Interviewer: A tryptophan near the end of a helix marks this site on ribonuclease VapC from Thermaceae. The binder is a nanobody, and both chains are numbered sequentially.

Target: MEIPDLNVWFALLVPEHPFHSQALRYWEEAEDPALVRVTALGLLRLLTNPTAMDGKPLTVAEAWRVYRELRVASGVPLREEPPELEKVLEGFLSGVTPRLWTDAYLAAFALAGGYRLVSFDRDFLRFPGVPLKLLVP

Starting nanobody: DVQLVESGGGVVQPGGSLRLSCVASGYTGNLKLMGWYRQAPGKEREKVAHIIIASLTFYADSAKGRFTISRDESKNTVYLQMNSLRPEDTAAYYCRANFWGSPPSYWGQGTLVTVSS

In silico complex, binder last:
């Protein structure tokens, strides 16, 4: 079971993204990718953000439709927060800087829940014991 | 036993249109990705378009503005509408699909498109 991080989902869903081809190759081979609520919210934010979308953001309604089609038509599940997440997250605190709180949360989600995290970002290696699939640009 | 069957190929004059269909059967999971590829004689197979969900489609530069990929979930069918066809669009067109719980991808047998006067 795998949980792609925000940037993998964004690269998949935005054809003009520099890493779109790499995200698409992951999607083709993936067996059981899932969303986490924080990632789903981040995705909706990025899809409606003018800067992230190079001046062509989706409307709120369009972004919601994309998310719902991913959840319903493709059947991508949304995984619930594991009960032991905060205990695992406490073990990561030495690796957290202000910009890495969401990454640390996602790493703890993966470890506590028995998921493999999927990312382009080597910064996830700073969180010990997290199963990680690192995609190469 | 997953099978993909293409149809809709044929001979058309430059500037004409064709609509290709790909019907999938024998799968058990939801459609993960469907795409159209083509191979002209003596050339490598190349991607033309793909679709993940109705609102998420992709086109090669050679297809943008002329071709439209779409999906009919009620019929498990994916279409490629090809408009303003040119002689360089002449190729065998292949459907490729991925399904949840059924890796790797599957290919159809192909349908021939010829654009000539």
């Amino acid at each position: 079971m795998e949980i792609p991080d925000l940037n993998v989902w964004f690269a998949l869903l935005v054809p003009e993204h520099p890493f779109h081809s790499q995200a698409l190759r992951y999607w083709e081979e993936a067996e059981d990718p899932a969303l986490v609520r924080v990632t789903a919210l981040g995705l909706l934010r990025l899809l409606t953000n003018p800067t992230a979308m190079d001046g062509k953001p989706l409307t709120v309604a369009e972004a919601w439709r994309v998310y719902r089609e991913l959840r319903v038509a493709s059947g991508v599940p949304l995984r619930e927060e594991p009960p032991e997440l905060e205990k695992v997250l406490e073990g990561f605190l030495s690796g957290v800087t202000p910009r890495l709180w969401t990454d640390a949360y996602l790493a703890a989600f993966a470890l506590a829940g028995g998921y493999r995290l999927v990312s382009f970002d080597r910064d996830f290696l700073r969180f010990p014991g997290v199963p990680l699939k690192l995609l190469v640009p | 036993d997953v099978q993909l069957v293409e149809s809709g190929g044929g001979v058309v004059q430059p500037g004409g249109s064709l609509r290709l269909s790909c019907v999938a059967s024998g799968y058990t999971g939801n459609l993960k990705l469907m795409g159209w590829y083509r191979q002209a004689p003596g050339k490598e197979r190349e991607k033309v378009a793909h679709i993940i969900i109705a609102s998420l489609t992709f086109y090669a530069d050679s297809a943008k503005g002329r071709f439209t990929i779409s999906r009919d979930e009620s019929k498990n069918t994916v279409y490629l509408q090809m408009n303003s066809l040119r002689p360089e669009d002449t190729a065998a067109y292949y459907c490729r699909a991925n399904f949840w719980g059924s890796p790797p991808s599957y290919w159809g047998q192909g349908t021939l498109v010829t654009v000539s006067s």

What surrounds that tryptophan?

Designer: Target W27 is accompanied by leucines L12, L13 and L24 and glutamates E28, E31 and E69. All structures and binding changes here are computed, not measured. Each trial makes swaps in the parent, the best nanobody so far.

Interviewer: Trial 1 is H50I with L56I, in CDR2. H50 rests on target L24, and L56 on target L13 and P15. Is that a predicted improvement or regression?

Designer: Neither, so the parent stays. I50 only grazes L24, and I56 keeps L13 but loses P15. New contacts elsewhere, including a salt bridge from binder K47 to target E28, may compensate.

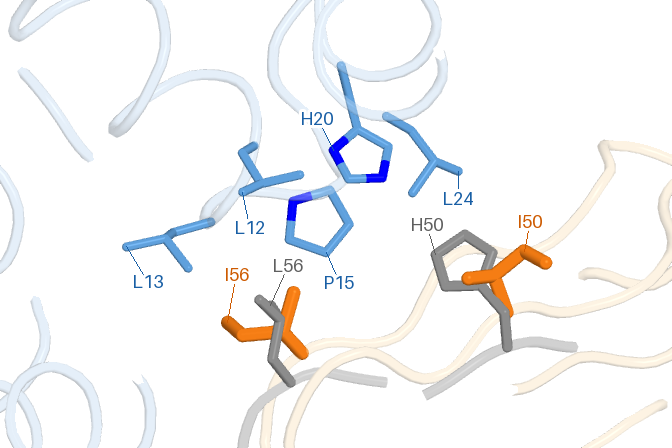
H50I and L56I near target L13, P15 and L24, with old side chains gray, new ones orange and target residues blue. Throughout, dashed lines are the polar contacts of just the one model drawn; the description keeps to bonds found in a majority of the models.

Interviewer: Trial 2 pairs N30Y with A54V. N30, in CDR1, hydrogen-bonds to target A73's backbone, and A54 brushes target E69. Does the modelled complex tighten or loosen?

Designer: It loosens, and both are dropped. The nanobody has no reliable placement, so contacts can't explain why.

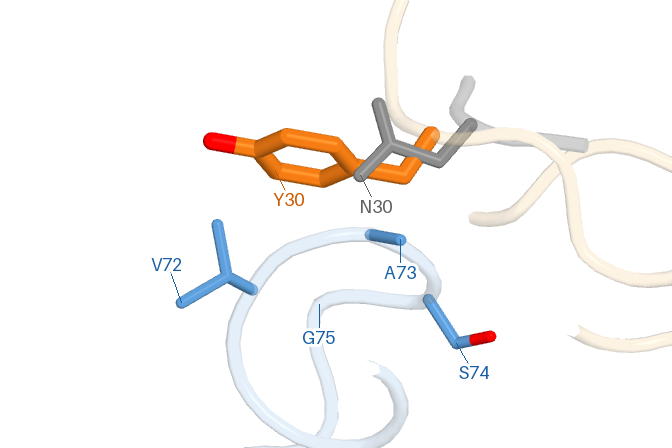
N30Y beside target V72 through G75.

Interviewer: Trial 3 is K32M. This CDR1 lysine lies against target W27 and hydrogen-bonds to the backbone of E28 and A30. Should the swap help or hurt?

Designer: It's predicted to hurt, leaving the binding position uncertain, so K32 stays. Lysine's positive tip probably caps the carbonyls at the helix end, which methionine cannot do.

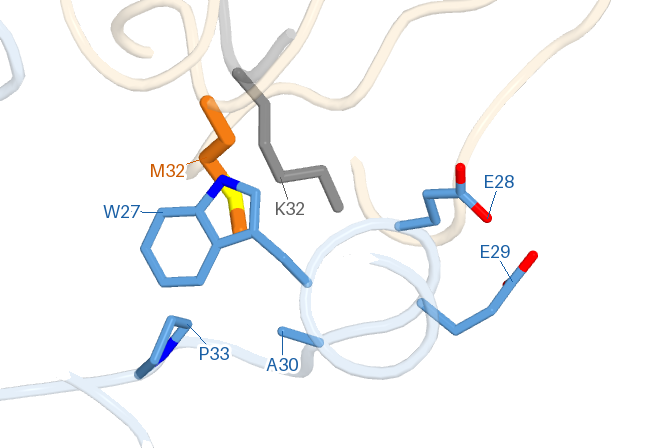
K32M beside target W27, E28 and A30.

Interviewer: Trial 4 combines L31I and N98Q. L31 skims target S74, and N98, in CDR3, skims target E28. Weaker or stronger in the model?

Designer: Neither, and the parent stands. Both replacements remain at the fringe, where such conservative changes plausibly matter little.

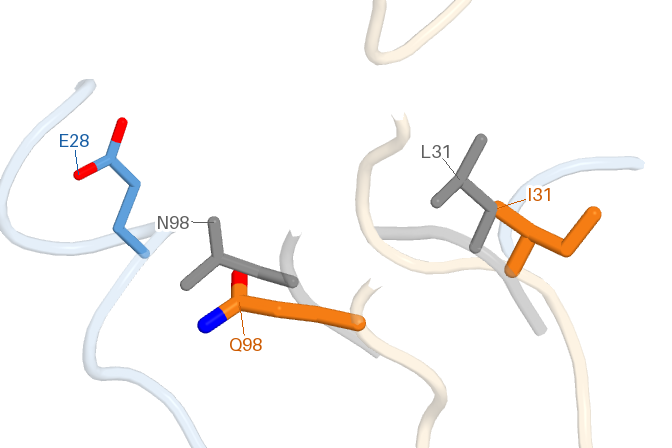
L31I and N98Q, with target E28.

Interviewer: Trial 5 is N30T with R96Q. N30 bonds to target A73, and R96, in CDR3, forms a salt bridge with target E28. What happens to predicted affinity?

Designer: It falls, and neither is kept. Glutamine can't form that bridge, but without a trustworthy structure the cause stays open.

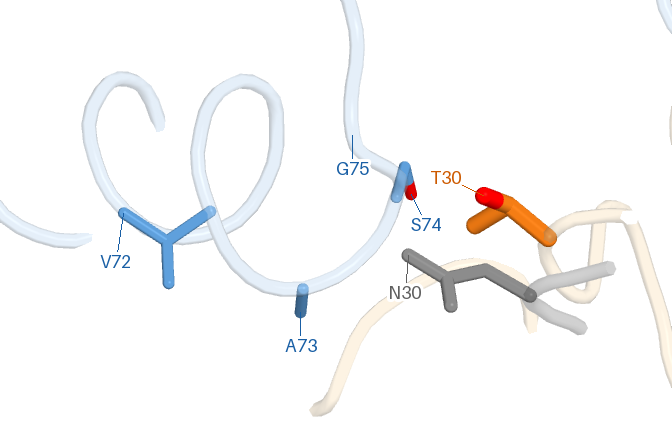
N30T near target A73 and S74.

Interviewer: Trial 6 is L56T, at the leucine touching target L13 and P15. Improvement or regression, by the prediction?

Designer: An improvement, making a new parent. T56 keeps both contacts, and binder H50 now meets target H20. The smaller side chain may let CDR2 settle more comfortably.

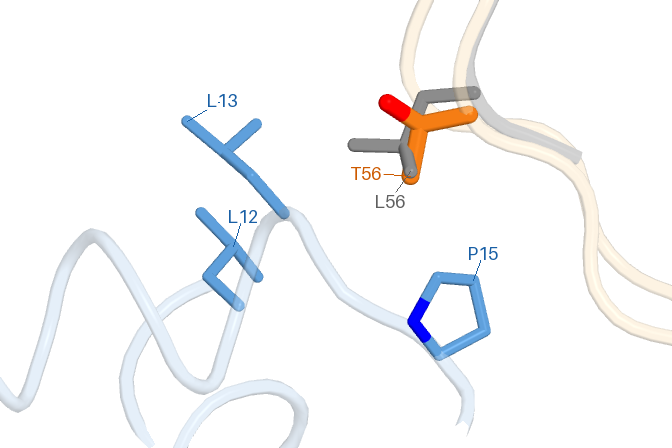
L56T beside target L12, L13 and P15.

Interviewer: Trial 7 brings N30D, L31N, K32S and F58Y. On the target, N30 bonds to A73, L31 brushes S74, K32 grips W27, E28 and A30, and F58 touches P15. Tighter or looser in the model?

Designer: Far looser, with no dependable arrangement, so all are discarded. Losing K32 is a plausible cause given trial 3, though the others may contribute.

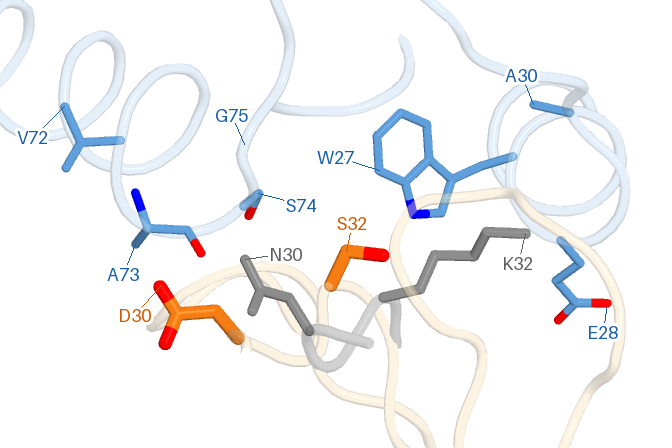
N30D and K32S, with target W27, E28, A30 and A73.

Interviewer: Trial 8 is I53T with W100M. I53 contacts target V66 and E69. W100, in CDR3, covers target W27, E31 and P33 and bonds to S74's backbone. Would you expect help or harm?

Designer: Help is predicted, and both carry forward. T53 hydrogen-bonds to E69, M100 nestles against P33 and V76, and binder G101 gains a backbone bond with E31. A hydroxyl suits a glutamate, and slimmer methionine may let the loop approach, but the credit can't be divided.

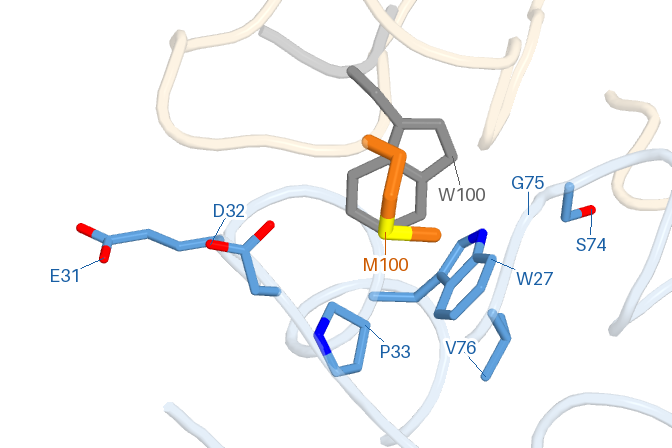
W100M among target W27, E31, P33 and V76.

Interviewer: Trial 9 has N30G, R96D, M100L and S102W. N30 lies along target A73 through G75, R96 pairs with E28, M100 touches P33 and V76, and S102 grazes E31. Is predicted binding weaker or stronger?

Designer: Weaker, so the parent remains. G30 and W102 make only glancing contact, D96 makes none consistently, and L100 keeps P33. Stripping the side chain from 30 and putting an acid near E28 could both cost something.

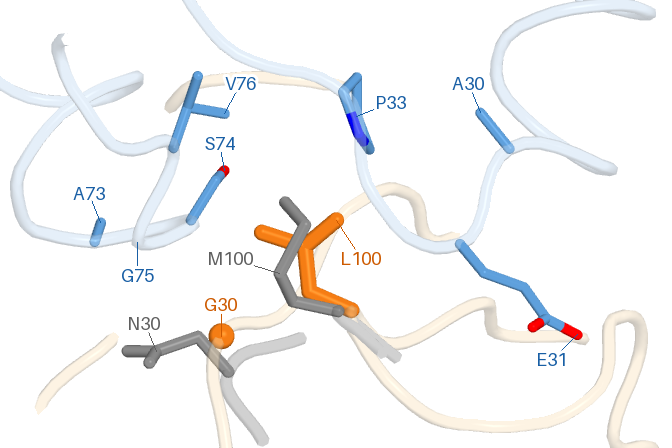
N30G and M100L near target P33 and A73 through V76.

Interviewer: Trial 10 is N30K, F58D, N98H and P103S. N30 again lines target A73 through G75, N98 bonds to target E28's backbone, and F58 and P103 have no lasting contact. Where does predicted affinity go?

Designer: It rises, and all are adopted. K30 follows the same stretch, D58 reaches P15, H98 leans on E28, and S103 stays clear. Lysine may suit this helix end too, though no swap is isolated. Binder R96 loses its salt bridge, which therefore seems dispensable.

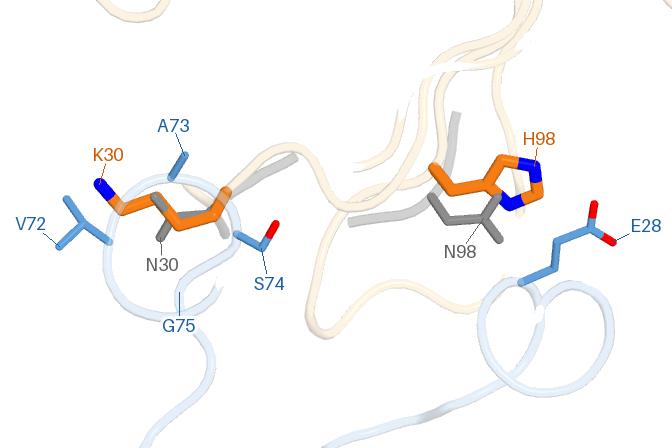
N30K and N98H, with target E28 and A73 through G75.

Interviewer: Trial 11 pairs L33S with T53I. L33, in CDR1, touches target L24, W27 and E28, while T53 bonds to target E69. A computed improvement or regression?

Designer: A regression, and both are set aside. S33 hardly reaches W27 or E28, and I53 meets L13, V66 and E69 without the hydrogen bond. A greasy side chain beside E69 may fit less well, but the pair doesn't settle it.

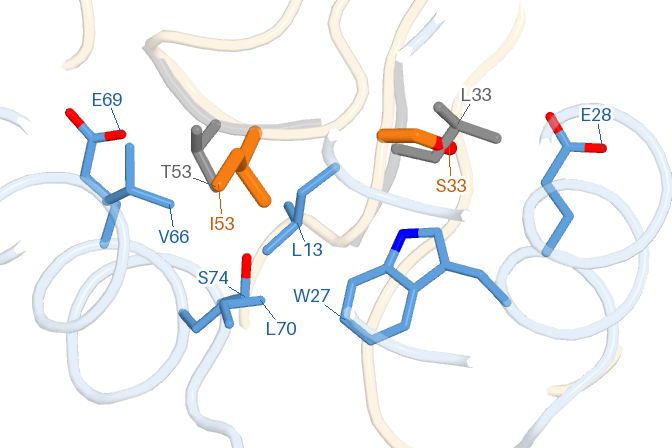
L33S and T53I near target W27, E28, V66 and E69.

Interviewer: Trial 12 makes I52F, S55H, T56N and M100S. On the target, I52 touches L12 and W27, S55 bonds to R65 and E69, T56 touches L13, and M100 meets W27 and P33. Does the modelled complex tighten or loosen?

Designer: It loosens greatly, and nothing is retained. No convincing structure emerges, so crowding in CDR2 and lost hydrophobic contact are only guesses.

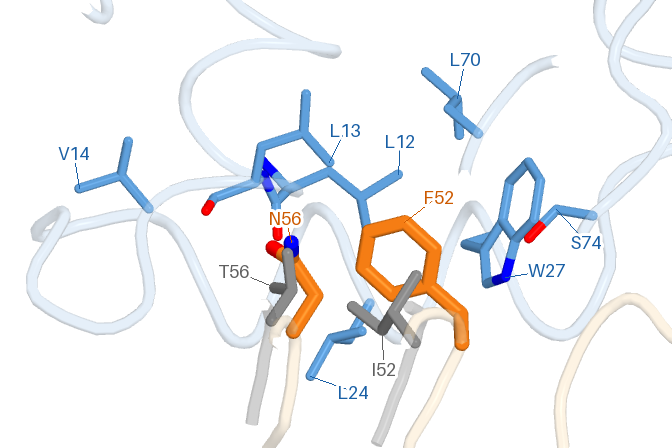
I52F and T56N near target L12, L13 and W27.

Interviewer: Trial 13 is L33F, S55T, D58K and G101H. L33 contacts target L24, W27 and E28, S55 bonds to R65 and E69, D58 touches P15, and G101 skims E31. Help or hurt, in the model?

Designer: Hurt, so the parent is unchanged. K58 bonds to P15's backbone and H101 meets target D32, but F33 keeps only L24, and T55 loses serine's hydrogen bonds. Those losses probably outweigh the gains.

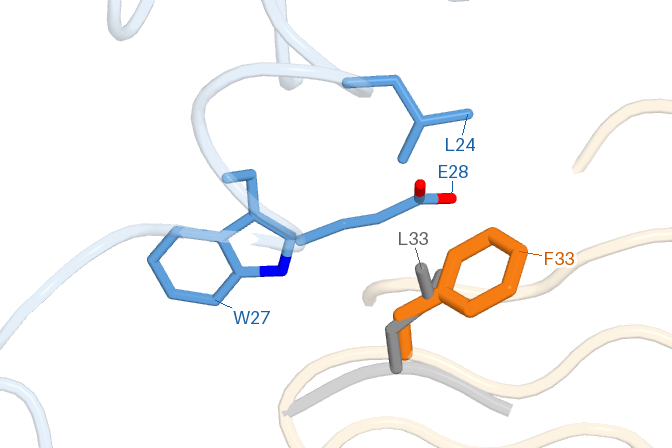
L33F beside target L24, W27 and E28.

Interviewer: Trial 14 combines L31M and H50L. L31 brushes target A73 and S74, while H50 bonds to target H20 and rests on L24. Weaker or stronger, as predicted?

Designer: Stronger, and both join the parent. M31 stays peripheral. L50 keeps L24, which binder I52 now touches too, and binder D58 takes over bonding to H20. Better hydrophobic packing around L24 is plausible, though M31 may contribute.

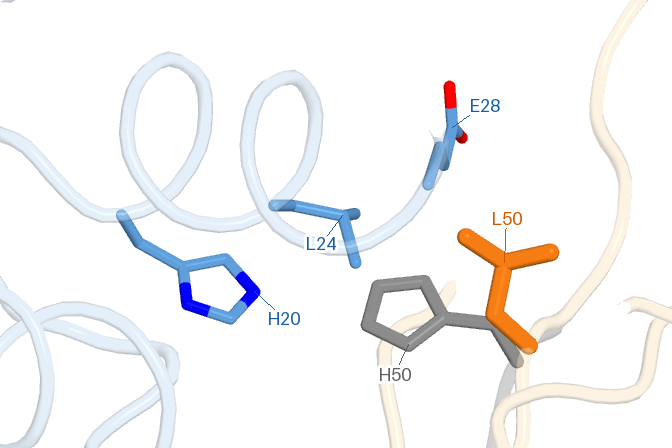
H50L near target H20, L24 and E28.

Interviewer: Trial 15 is A54Q with S55G. A54 grazes target E69, and S55 bonds to it through side chain and backbone. What happens to computed affinity?

Designer: It falls, and both are dropped. Q54's backbone bonds to E69, but G55 scarcely meets it. Losing serine's bonds is the likely cost, echoing trial 13.

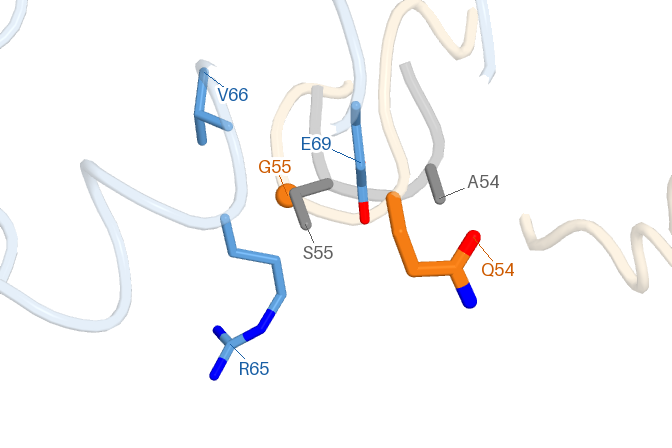
A54Q and S55G near target R65 and E69.

Interviewer: Trial 16 is L33S alone, at the leucine against target L24, W27 and E28. A predicted improvement or regression?

Designer: An improvement, and it's kept. S33 hydrogen-bonds to E28, and binder M31's backbone bonds to target S74, although T53 loses its bond to E69. Trial 11 had T53I alongside and a different parent, and S33 made no such bond there, so its value may depend on its neighbors.

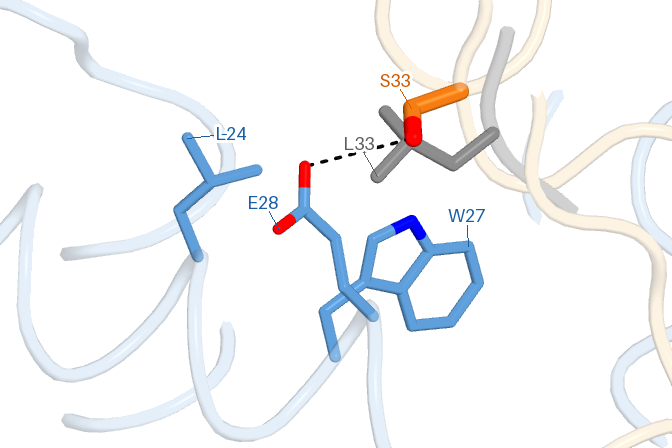
L33S beside target L24, W27 and E28.

Interviewer: Which design is best overall?

Designer: That one, with a confidently modelled interface and far better predicted binding than the start.

Final nanobody: DVQLVESGGGVVQPGGSLRLSCVASGYTGKMKSMGWYRQAPGKEREKVALIITASTTDYADSAKGRFTISRDESKNTVYLQMNSLRPEDTAAYYCRAHFMGSSPSYWGQGTLVTVSS

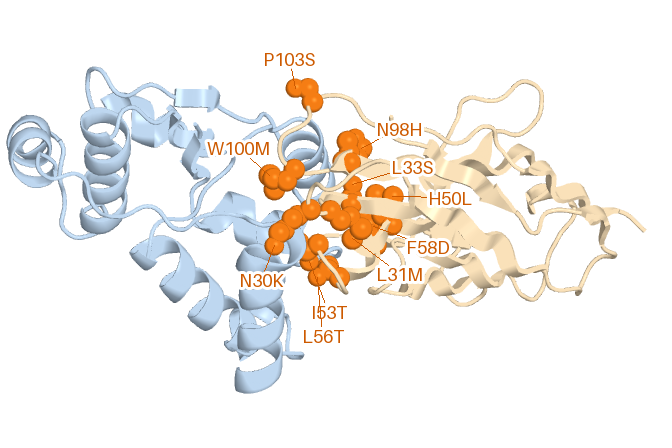
The final complex, with target pale blue, binder pale orange and side chains that differ from the start as orange spheres.

Interviewer: So what does this target want?

Designer: The predictions favor binder K32 lying against target W27 and bonding to the backbone nearby. They favor small hydroxyl side chains at binder 33 facing E28, at 53 and 55 facing E69, and at 56 beside L13 and P15. The best design also has aliphatic L50 and I52 near target L24, flexible M100 against W27 and P33, K30 along A73 and S74, and D58 bonding to H20.

Single swaps support K32, T56 and, in its final setting, S33. The rest is inferred from contacts and combined swaps. Avoid replacing K32, and be wary of changing S55 or putting aromatic bulk at 30, 33 or 52, since every such variant is predicted to bind worse than its parent.